# Reading an antibody interface on a nucleotidyl transferase domain

A phenylalanine in a surface loop is the most distinctive feature of this site. It is a flat, greasy ring, and both chains of the antibody lean on it. The target is a polymerase nucleotidyl transferase domain-containing protein from Hymenobacter, and the binder is an antibody Fv, a paired heavy and light variable domain.

Target sequence: MITEEQIQAIVQRIVAGYQPDRIILFGSYAYGTPTEDSDLDLLVIKAGIGPERAERAIAVRRLLRGAGAPMDILVRTPTEVATAAAVRFTIEAQALNEGRILYAAA

Starting design, heavy then light: VH: EVKLEESGGGLVQPGRSMKLSCVASGFTLSNKRMNWVRQSPEKGLEWIAQISSYKKNYETYYSDSVKGRFTISRDDSKSSVYLQMKNLRSEDMGIYYCTWITIMSANWGQGTSVTVSS VL: DVVMTQTPLSLPVSLGDQASISCRSSQSLLFDDEDLLLHWYLQKPGQSPKLLIHRASIRASGVPDRFSGSGSGTDFTLKISRVEAEDLGVYFCSQILTLPITFGGGTKLELK

Here is the predicted structure of the unmutated complex.
């Protein structure tokens, strides 16, 4: 089980190394009852990043090397999030409406 | 534990009205989109209506088969969702489920039965 | 509306058999080149539907690993590697890409 202290440490690594606009917790740690097998599900929102989503996710995962937790990391632009939220049944729509905001840039 | 409990079904004559209720427990209803889905032997599972949360100004959506006759509503202070059904027809007969459906999960109540005499 | 077509309508099996259920959508369920917005449900007699698979291939919490889902765009398959008595019932696919949410007609998994 991933603890609140581990979540905060992960958030601080991402903030320091990637400087996102927002980080939102989704999935079972945000909505349900997580288990030992549950991933920590993070939506990282940052403007002005390149179009290749796999490369974005790799860049963030590199900051978390040795964090010791299974993670599912989605990295999106604000425009991509707005487009996905209009579909209603996307990960981004649920994260915006029901997720836990872990970080927002001032 | 997430629990959705429907009530208010029963026997009704064609052209009459009926109001269904759904009480939610074990989670916070106020930021959730909620649906009604019905099931009949002839048409199977059929989505009926959706109501958004306060974050989307309680917007509502209806299937074409019920638009203008049914009204979905909610009262978050009572953890409840409602379906007001007017001008009922025989094709409205079935089991009505209150549902919380997301991309990664789905929670359905046990259903309430609506019988429309032909 | 997106039309969901399931085959077969009835699938008689013996316990321990492998079972395969097909679902086809009238339009692609792939969102943003990433997620297939398709659910699989099992409805046992006298019960409401229960989610088995989301995003075409991801098992819901608590679902045994003998259940697997696959698919691309418009063609989807649910497989059960070794059918157990608790797996009997009616299976439904459902698309959640757009309103109205639509469901397949169901596949009854039953003993021979």
């Amino acid at each position: 089980m991933i603890t609140e202290e581990q979540i905060q440490a992960i958030v601080q690594r991402i903030v320091a190394g990637y400087q996102p606009d927002r980080i939102i917790l989704f999935g079972s740690y945000a909505y349900g009852t997580p288990t030992e097998d549950s991933d920590l599900d993070l939506l990282v929102i940052k403007a002005g990043i390149g179009p290749e989503r796999a490369e974005r996710a790799i860049a963030v995962r590199r900051l978390l090397r040795g964090a010791g937790a299974p993670m599912d990391i989605l990295v999106r632009t604000p425009t991509e999030v707005a487009t996905a939220a209009a579909v209603r049944f996307t990960i981004e729509a649920q994260a915006l409406n029901e997720g836990r905001i872990l970080y927002a840039a001032a | 534990e997430v629990k959705l409990e429907e009530s208010g079904g029963g026997l009704v004559q064609p052209g009459r009205s009926m109001k269904l209720s759904c009480v939610a427990s074990g989670f916070t209803l106020s930021n959730k989109r909620m649906n009604w889905v019905r099931q009949s032997p002839e048409k199977g599972l059929e989505w009926i209506a959706q109501i958004s949360s306060y974050k989307k100004n309680y917007e509502t959506y209806y299937s074409d088969s019920v638009k203008g006759r049914f009204t979905i509503s909610r009262d978050d202070s009572k953890s409840s969702v409602y379906l007001q059904m007017k001008n009922l027809r025989s094709e409205d007969m079935g089991i009505y489920y209150c549902t919380w459906i997301t991309i990664m999960s789905a929670n359905w109540g046990q259903g309430t039965s609506v019988t429309v005499s032909s | 509306d997106v039309v969901m077509t399931q085959t077969p309508l009835s699938l008689p099996v013996s316990l321990g058999d492998q079972a395969s259920i097909s679902c086809r959508s009238s339009q692609s369920l792939l969102f943003d080149d990433e997620d297939l917005l398709l659910h699989w449900y099992l409805q046992k007699p006298g019960q409401s539907p229960k989610l088995l698979i989301h995003r075409a291939s991801i098992r819901a919490s608590g679902v045994p690993d003998r259940f697997s889902g696959s698919g691309s765009g418009t063609d989807f398959t649910l497989k059960i590697s070794r059918v157990e008595a608790e797996d009997l019932g009616v299976y439904f696919c459902s698309q959640i890409l757009t309103l109205p949410i639509t469901f397949g007609g169901g596949t009854k998994l039953e003993l021979k």

Every structure and every verdict on binding here was computed, not measured. Residues are numbered sequentially along each chain.

The phenylalanine is F89. Around it lay target R88, T90 and I91, with helix residues A84, Q94, N97 and E98 nearby and the positive pair R53 and R76 to one side. In the starting model, heavy I103 and light I96 and I101 rested against F89. Heavy R33 sat by R88, heavy K55 reached the backbone of N97, and light D32 and E34 formed salt bridges with the arginines. This starting design was the first template, and each candidate was compared with the best design so far.

## 1. Light F31P and light I101R

The first candidate carried two light-chain mutations, F31P in CDR-L1 and I101R in CDR-L3. Together they were expected to reduce affinity, so the template stayed as it was. In the template, F31 lay against target A84, V87 and T90, while I101 touched F89. Neither replacement could be placed with confidence. Losing an aromatic ring and putting a charge where a greasy side chain had been may both have hurt, but the pair cannot be separated.

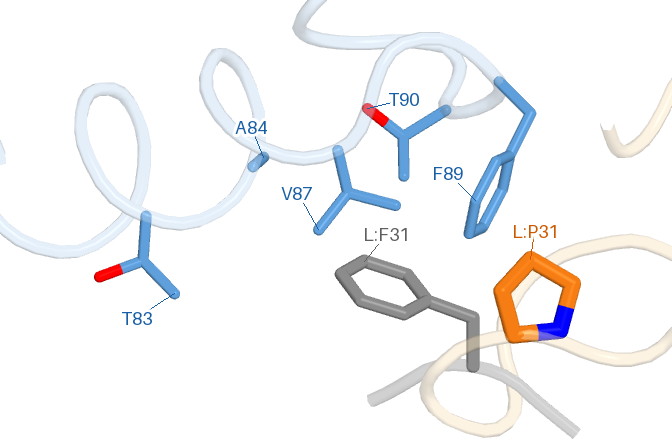
Light F31P, with the old side chain in gray, the new one in orange and target residues including A84, V87 and T90 in blue. The close-ups each come from a single predicted structure, whose polar contacts are dashed; some don't hold up in repeat predictions, and the text doesn't count them.

## 2. Heavy R33Q

The next candidate changed one CDR-H1 residue, R33Q. It was predicted to enhance affinity and became the new template. R33 had bonded to the backbone of target R88, yet it also brought one positive charge close to another. Q33 gave up that hydrogen bond but still lay against R88. Relief from the like-charge clash probably outweighed the lost bond.

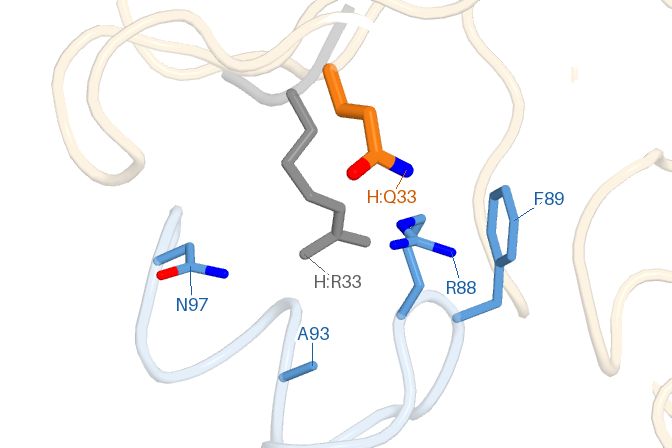
Heavy R33Q beside target R88, F89 and N97.

## 3. Heavy N31D and light I101M

Here N31D in CDR-H1 was combined with I101M in CDR-L3. The candidate was expected to bind less tightly than the template, which was kept. Both N31 and D31 only grazed target N97 and E98, and M101 still covered F89. Heavy Q33 even gained a hydrogen bond from its backbone to E98. A new negative charge near acidic E98 is a plausible cause, though the light-chain mutation may have contributed.

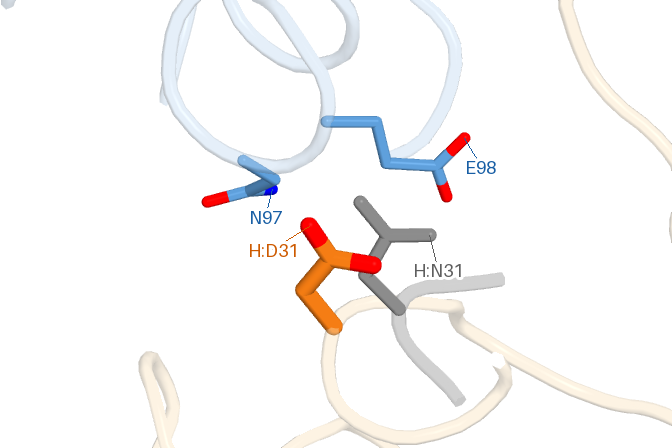
Heavy N31D near target N97 and E98.

## 4. Heavy I101E

This candidate had a single mutation in CDR-H3, I101E. A large loss of affinity was predicted, and the template did not change. I101 had made only slight contact with target F89, and the model could not settle E101 at all. A charged side chain probably suits the greasy surroundings of F89 poorly.

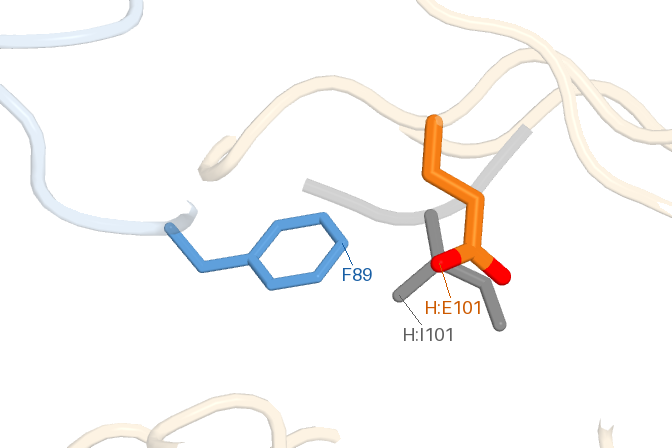
Heavy I101E near target F89.

## 5. Heavy I103S

I103S altered another CDR-H3 residue. Affinity was expected to fall, and the template was retained. I103 had covered target F89, T90 and I91, whereas S103 kept only T90. Some contacts appeared elsewhere: heavy N31 met E98, heavy K55 bonded to the backbone of L96, and light L99 reached F89. These evidently did not make up for the change, perhaps because serine is too small and polar to replace isoleucine's greasy surface.

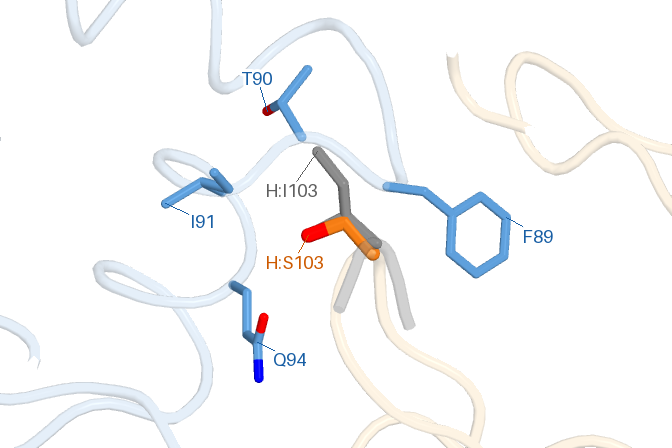
Heavy I103S near target F89, T90 and I91.

## 6. Heavy I103K

The same position was tested with lysine, I103K. The predicted drop in affinity was large, so the template carried on unchanged. The contacts of I103 with target F89, T90 and I91 had no dependable replacement, since K103 could not be placed confidently. Lysine is long enough to reach, but its charge is probably a poor match for F89 and I91.

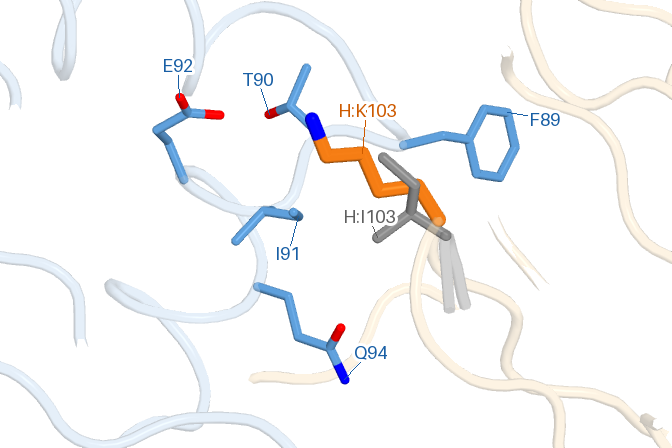
Heavy I103K near target F89, T90 and I91.

## 7. Heavy T102S and light L99Y

Two CDR3 mutations came together, T102S in the heavy chain and L99Y in the light. The candidate was predicted to have weaker affinity than the template, which remained in place. On contacts alone this is surprising. S102 stayed against target Q94 and added a hydrogen bond to it. Y99 stayed against R88, bonded to it and also touched F89, while heavy W100 gained contact with E98. The modelled contacts do not explain the result.

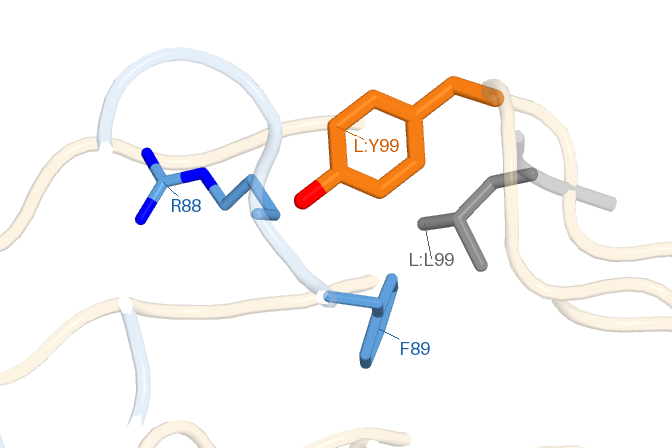
Light L99Y near target R88 and F89.

## 8. Light D32N and light I101V

This candidate paired D32N in CDR-L1 with I101V in CDR-L3. It was expected to reduce affinity, and the template was not replaced. D32 had held target R53 in a salt bridge, while uncharged N32 only brushed it. V101 still rested on F89, and heavy N31 gained contact with E98. The lost charge pairing is a reasonable suspect, but the smaller side chain at position 101 changed at the same time.

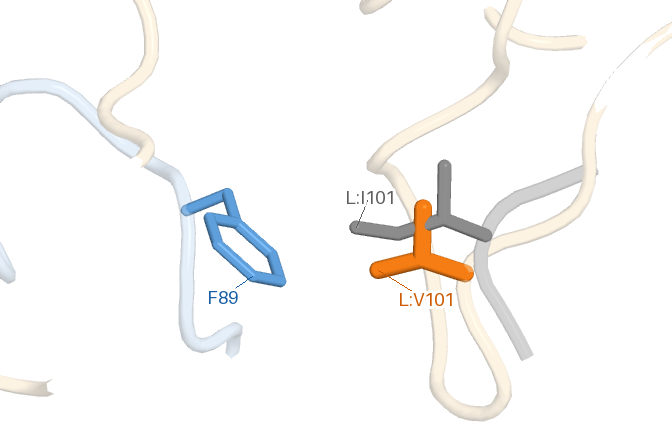
Light I101V against target F89.

## 9. Heavy I101N

Heavy position 101 was changed again, this time to asparagine, I101N. Affinity was predicted to drop sharply, leaving the template in place. As before, I101 had touched target F89 only lightly, and N101 had no reliable placement. Asparagine carries no charge, so polarity alone may be enough to cause trouble here.

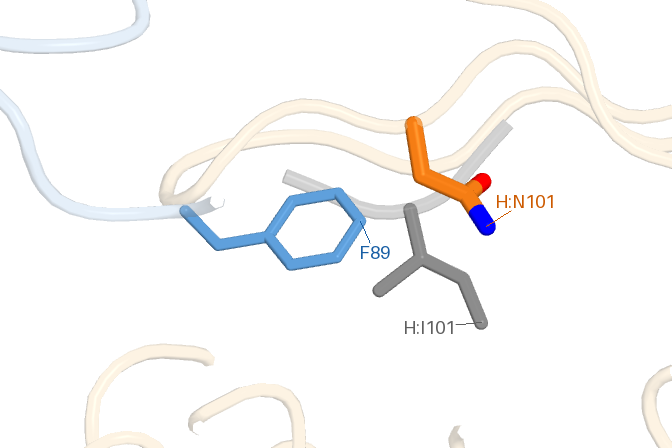
Heavy I101N near target F89.

## 10. Heavy Q33M and light I96L

Q33M in CDR-H1 was joined by I96L in CDR-L3. This candidate was expected to enhance affinity and became the new template. Q33 had touched target R88 alone; M33 covered both R88 and F89, and its backbone bonded to E98. L96 kept the contact that I96 had made with F89. Elsewhere, heavy K55 bonded to the backbone of L96 and heavy W100 to E98. The wider greasy contact of methionine may have helped, but the two mutations were never tested apart.

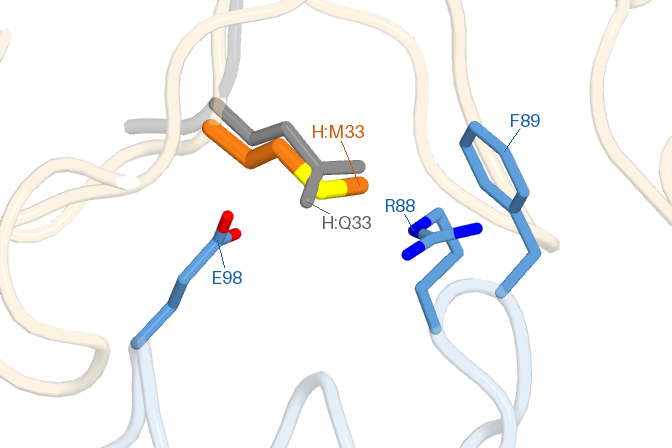
Heavy Q33M near target R88, F89 and E98.

## 11. Heavy K56D and heavy M104D

Two aspartates entered the heavy chain, K56D in CDR-H2 and M104D in CDR-H3. Predicted affinity was essentially unchanged, and the template was kept. K56 had grazed target A85 and N97, and D56 grazed only N97. M104 gave up its contact with F26, leaving D104 just brushing Q94. Heavy W100 also lost Y31, while N31 gained E98 and S53 bonded to N97. These losses and gains may have roughly cancelled.

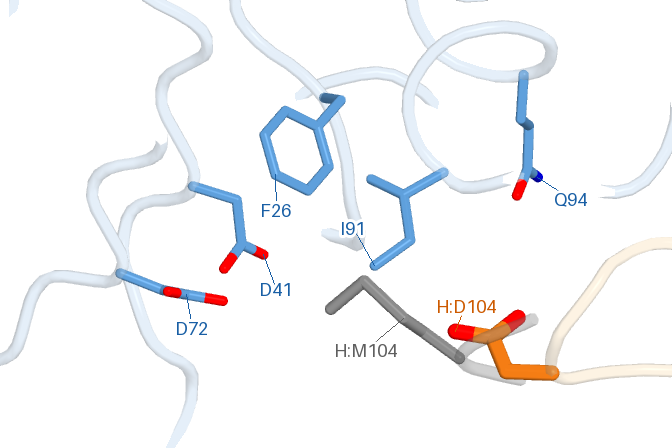
Heavy M104D near target F26, I91 and Q94.

## 12. Heavy K55L and heavy I101P

This candidate combined K55L in CDR-H2 with I101P in CDR-H3. It was expected to reduce affinity severely, and the template stood. K55 had bonded to the backbone of target L96 and N97. L55 still lay against N97 but, having no polar group, lost both bonds. P101 kept its contact with F89. The missing bonds probably mattered, though proline's share is unknown.

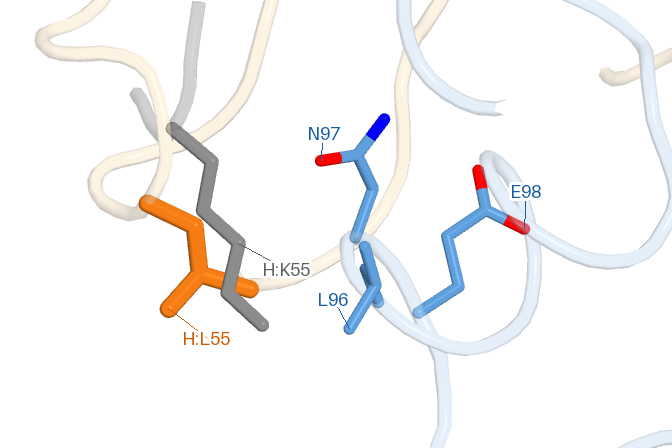
Heavy K55L near target L96, N97 and E98.

## 13. Light L96D and light I101L

Both mutations fell in CDR-L3, L96D and I101L. A severe loss of affinity was predicted, so the template was not updated. L96 and I101 had both rested on target F89, and neither new side chain could be placed with confidence. An acidic group facing a greasy ring is the likelier problem, since I101L swaps one greasy side chain for another of equal size.

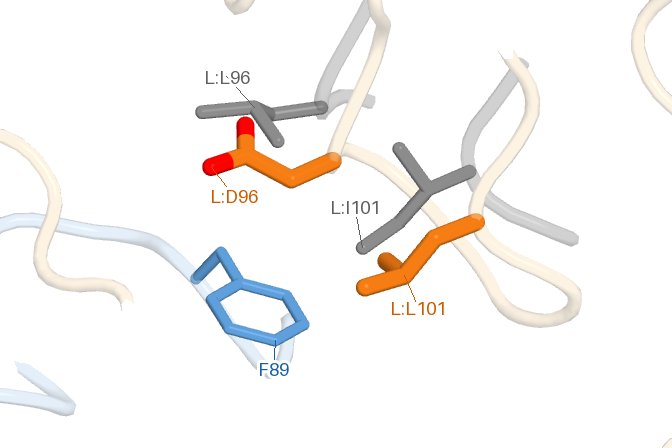
Light L96D and I101L near target F89.

## 14. Light A56G and light I101L

I101L appeared again, now with A56G in CDR-L2. The candidate was predicted to enhance affinity and became the new template. Neither A56 nor G56 had a lasting contact with the target, and L101 touched F89 just as I101 had. The contacts therefore do not show where the gain came from, or which mutation supplied it.

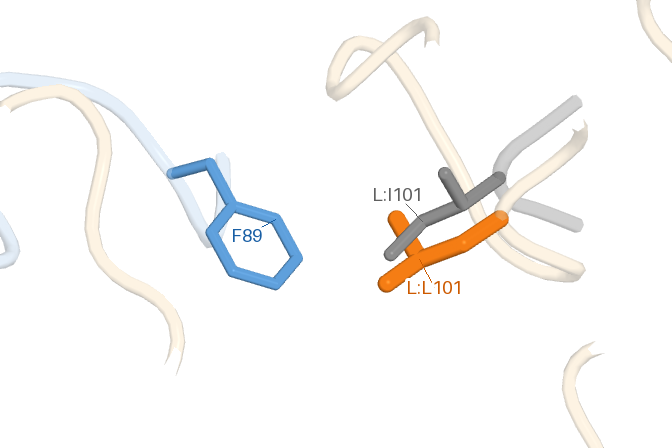
Light I101L against target F89.

## 15. Heavy I101A and light L96Q

I101A in CDR-H3 was paired with L96Q in CDR-L3. Affinity was expected to fall steeply, and the template was preserved. Heavy I101 had lain against target F89, but the smaller A101 only grazed Q94. Q96 still touched F89, and light D35 came close to E92, another negative charge. Less greasy cover over F89 may explain the drop, although the mutations cannot be separated.

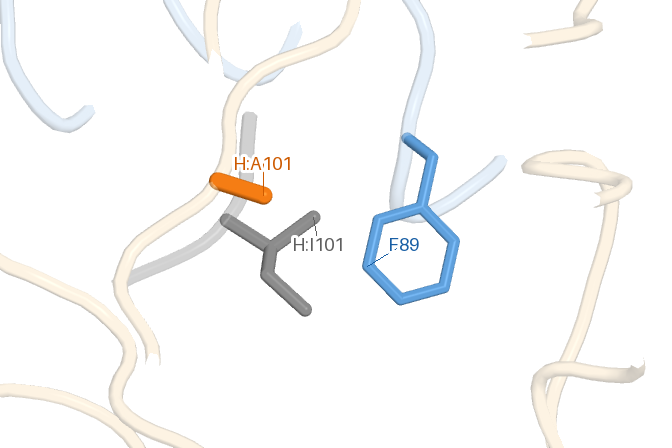
Heavy I101A near target F89.

## 16. Light D32M

The last candidate changed CDR-L1 alone, D32M. It was predicted to reduce affinity, and the template stayed. D32 had paired with target R53, whereas M32 rested on T83 instead. With no second mutation to blame, the lost salt bridge is the likeliest reason.

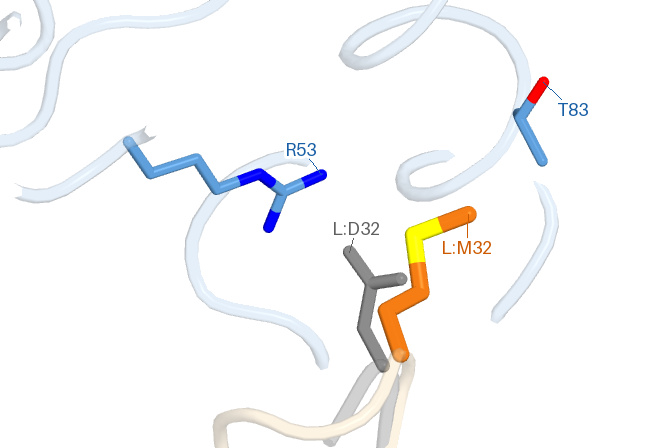
Light D32M near target R53 and T83.

## The final design

The best design overall was the candidate from trial 14. It differs from the start by heavy R33M, reached through glutamine, and by light I96L, A56G and I101L.

Final design, heavy then light: VH: EVKLEESGGGLVQPGRSMKLSCVASGFTLSNKMMNWVRQSPEKGLEWIAQISSYKKNYETYYSDSVKGRFTISRDDSKSSVYLQMKNLRSEDMGIYYCTWITIMSANWGQGTSVTVSS VL: DVVMTQTPLSLPVSLGDQASISCRSSQSLLFDDEDLLLHWYLQKPGQSPKLLIHRGSIRASGVPDRFSGSGSGTDFTLKISRVEAEDLGVYFCSQLLTLPLTFGGGTKLELK

It was expected to enhance affinity greatly over the starting design, with moderate confidence in the modelled interface.

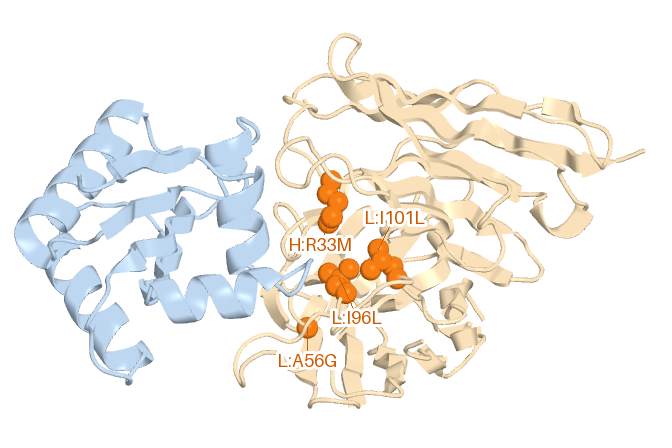
The whole final complex, with the target in pale blue, the binder in pale orange and the side chains that differ from the start as orange spheres.

## What this target wants from a binder

The predictions favor greasy side chains around target F89. Heavy I101 and I103 are the clearest cases: every replacement tried at either was predicted to be worse, including E and N at 101 and S and K at 103 tested alone. Light 96 probably wants the same, as leucine was accepted while D and Q appeared only in much weaker pairs. Light 101 tolerated leucine, but its other variants always came with a partner, so that lesson is looser.

Charge should answer charge. Light D32 appears worth keeping opposite R53, and E34, never varied, sits between R53 and R76 in the same way. Near R88, heavy position 33 did better without a positive charge. Heavy K55 probably earns its place by bonding to the backbone of L96 and N97.

What to avoid, then, is polar or charged groups against F89, a positive charge crowding R88, and the loss of the acid facing R53. Heavy 56 and 104 look more forgiving, though they were tested only together.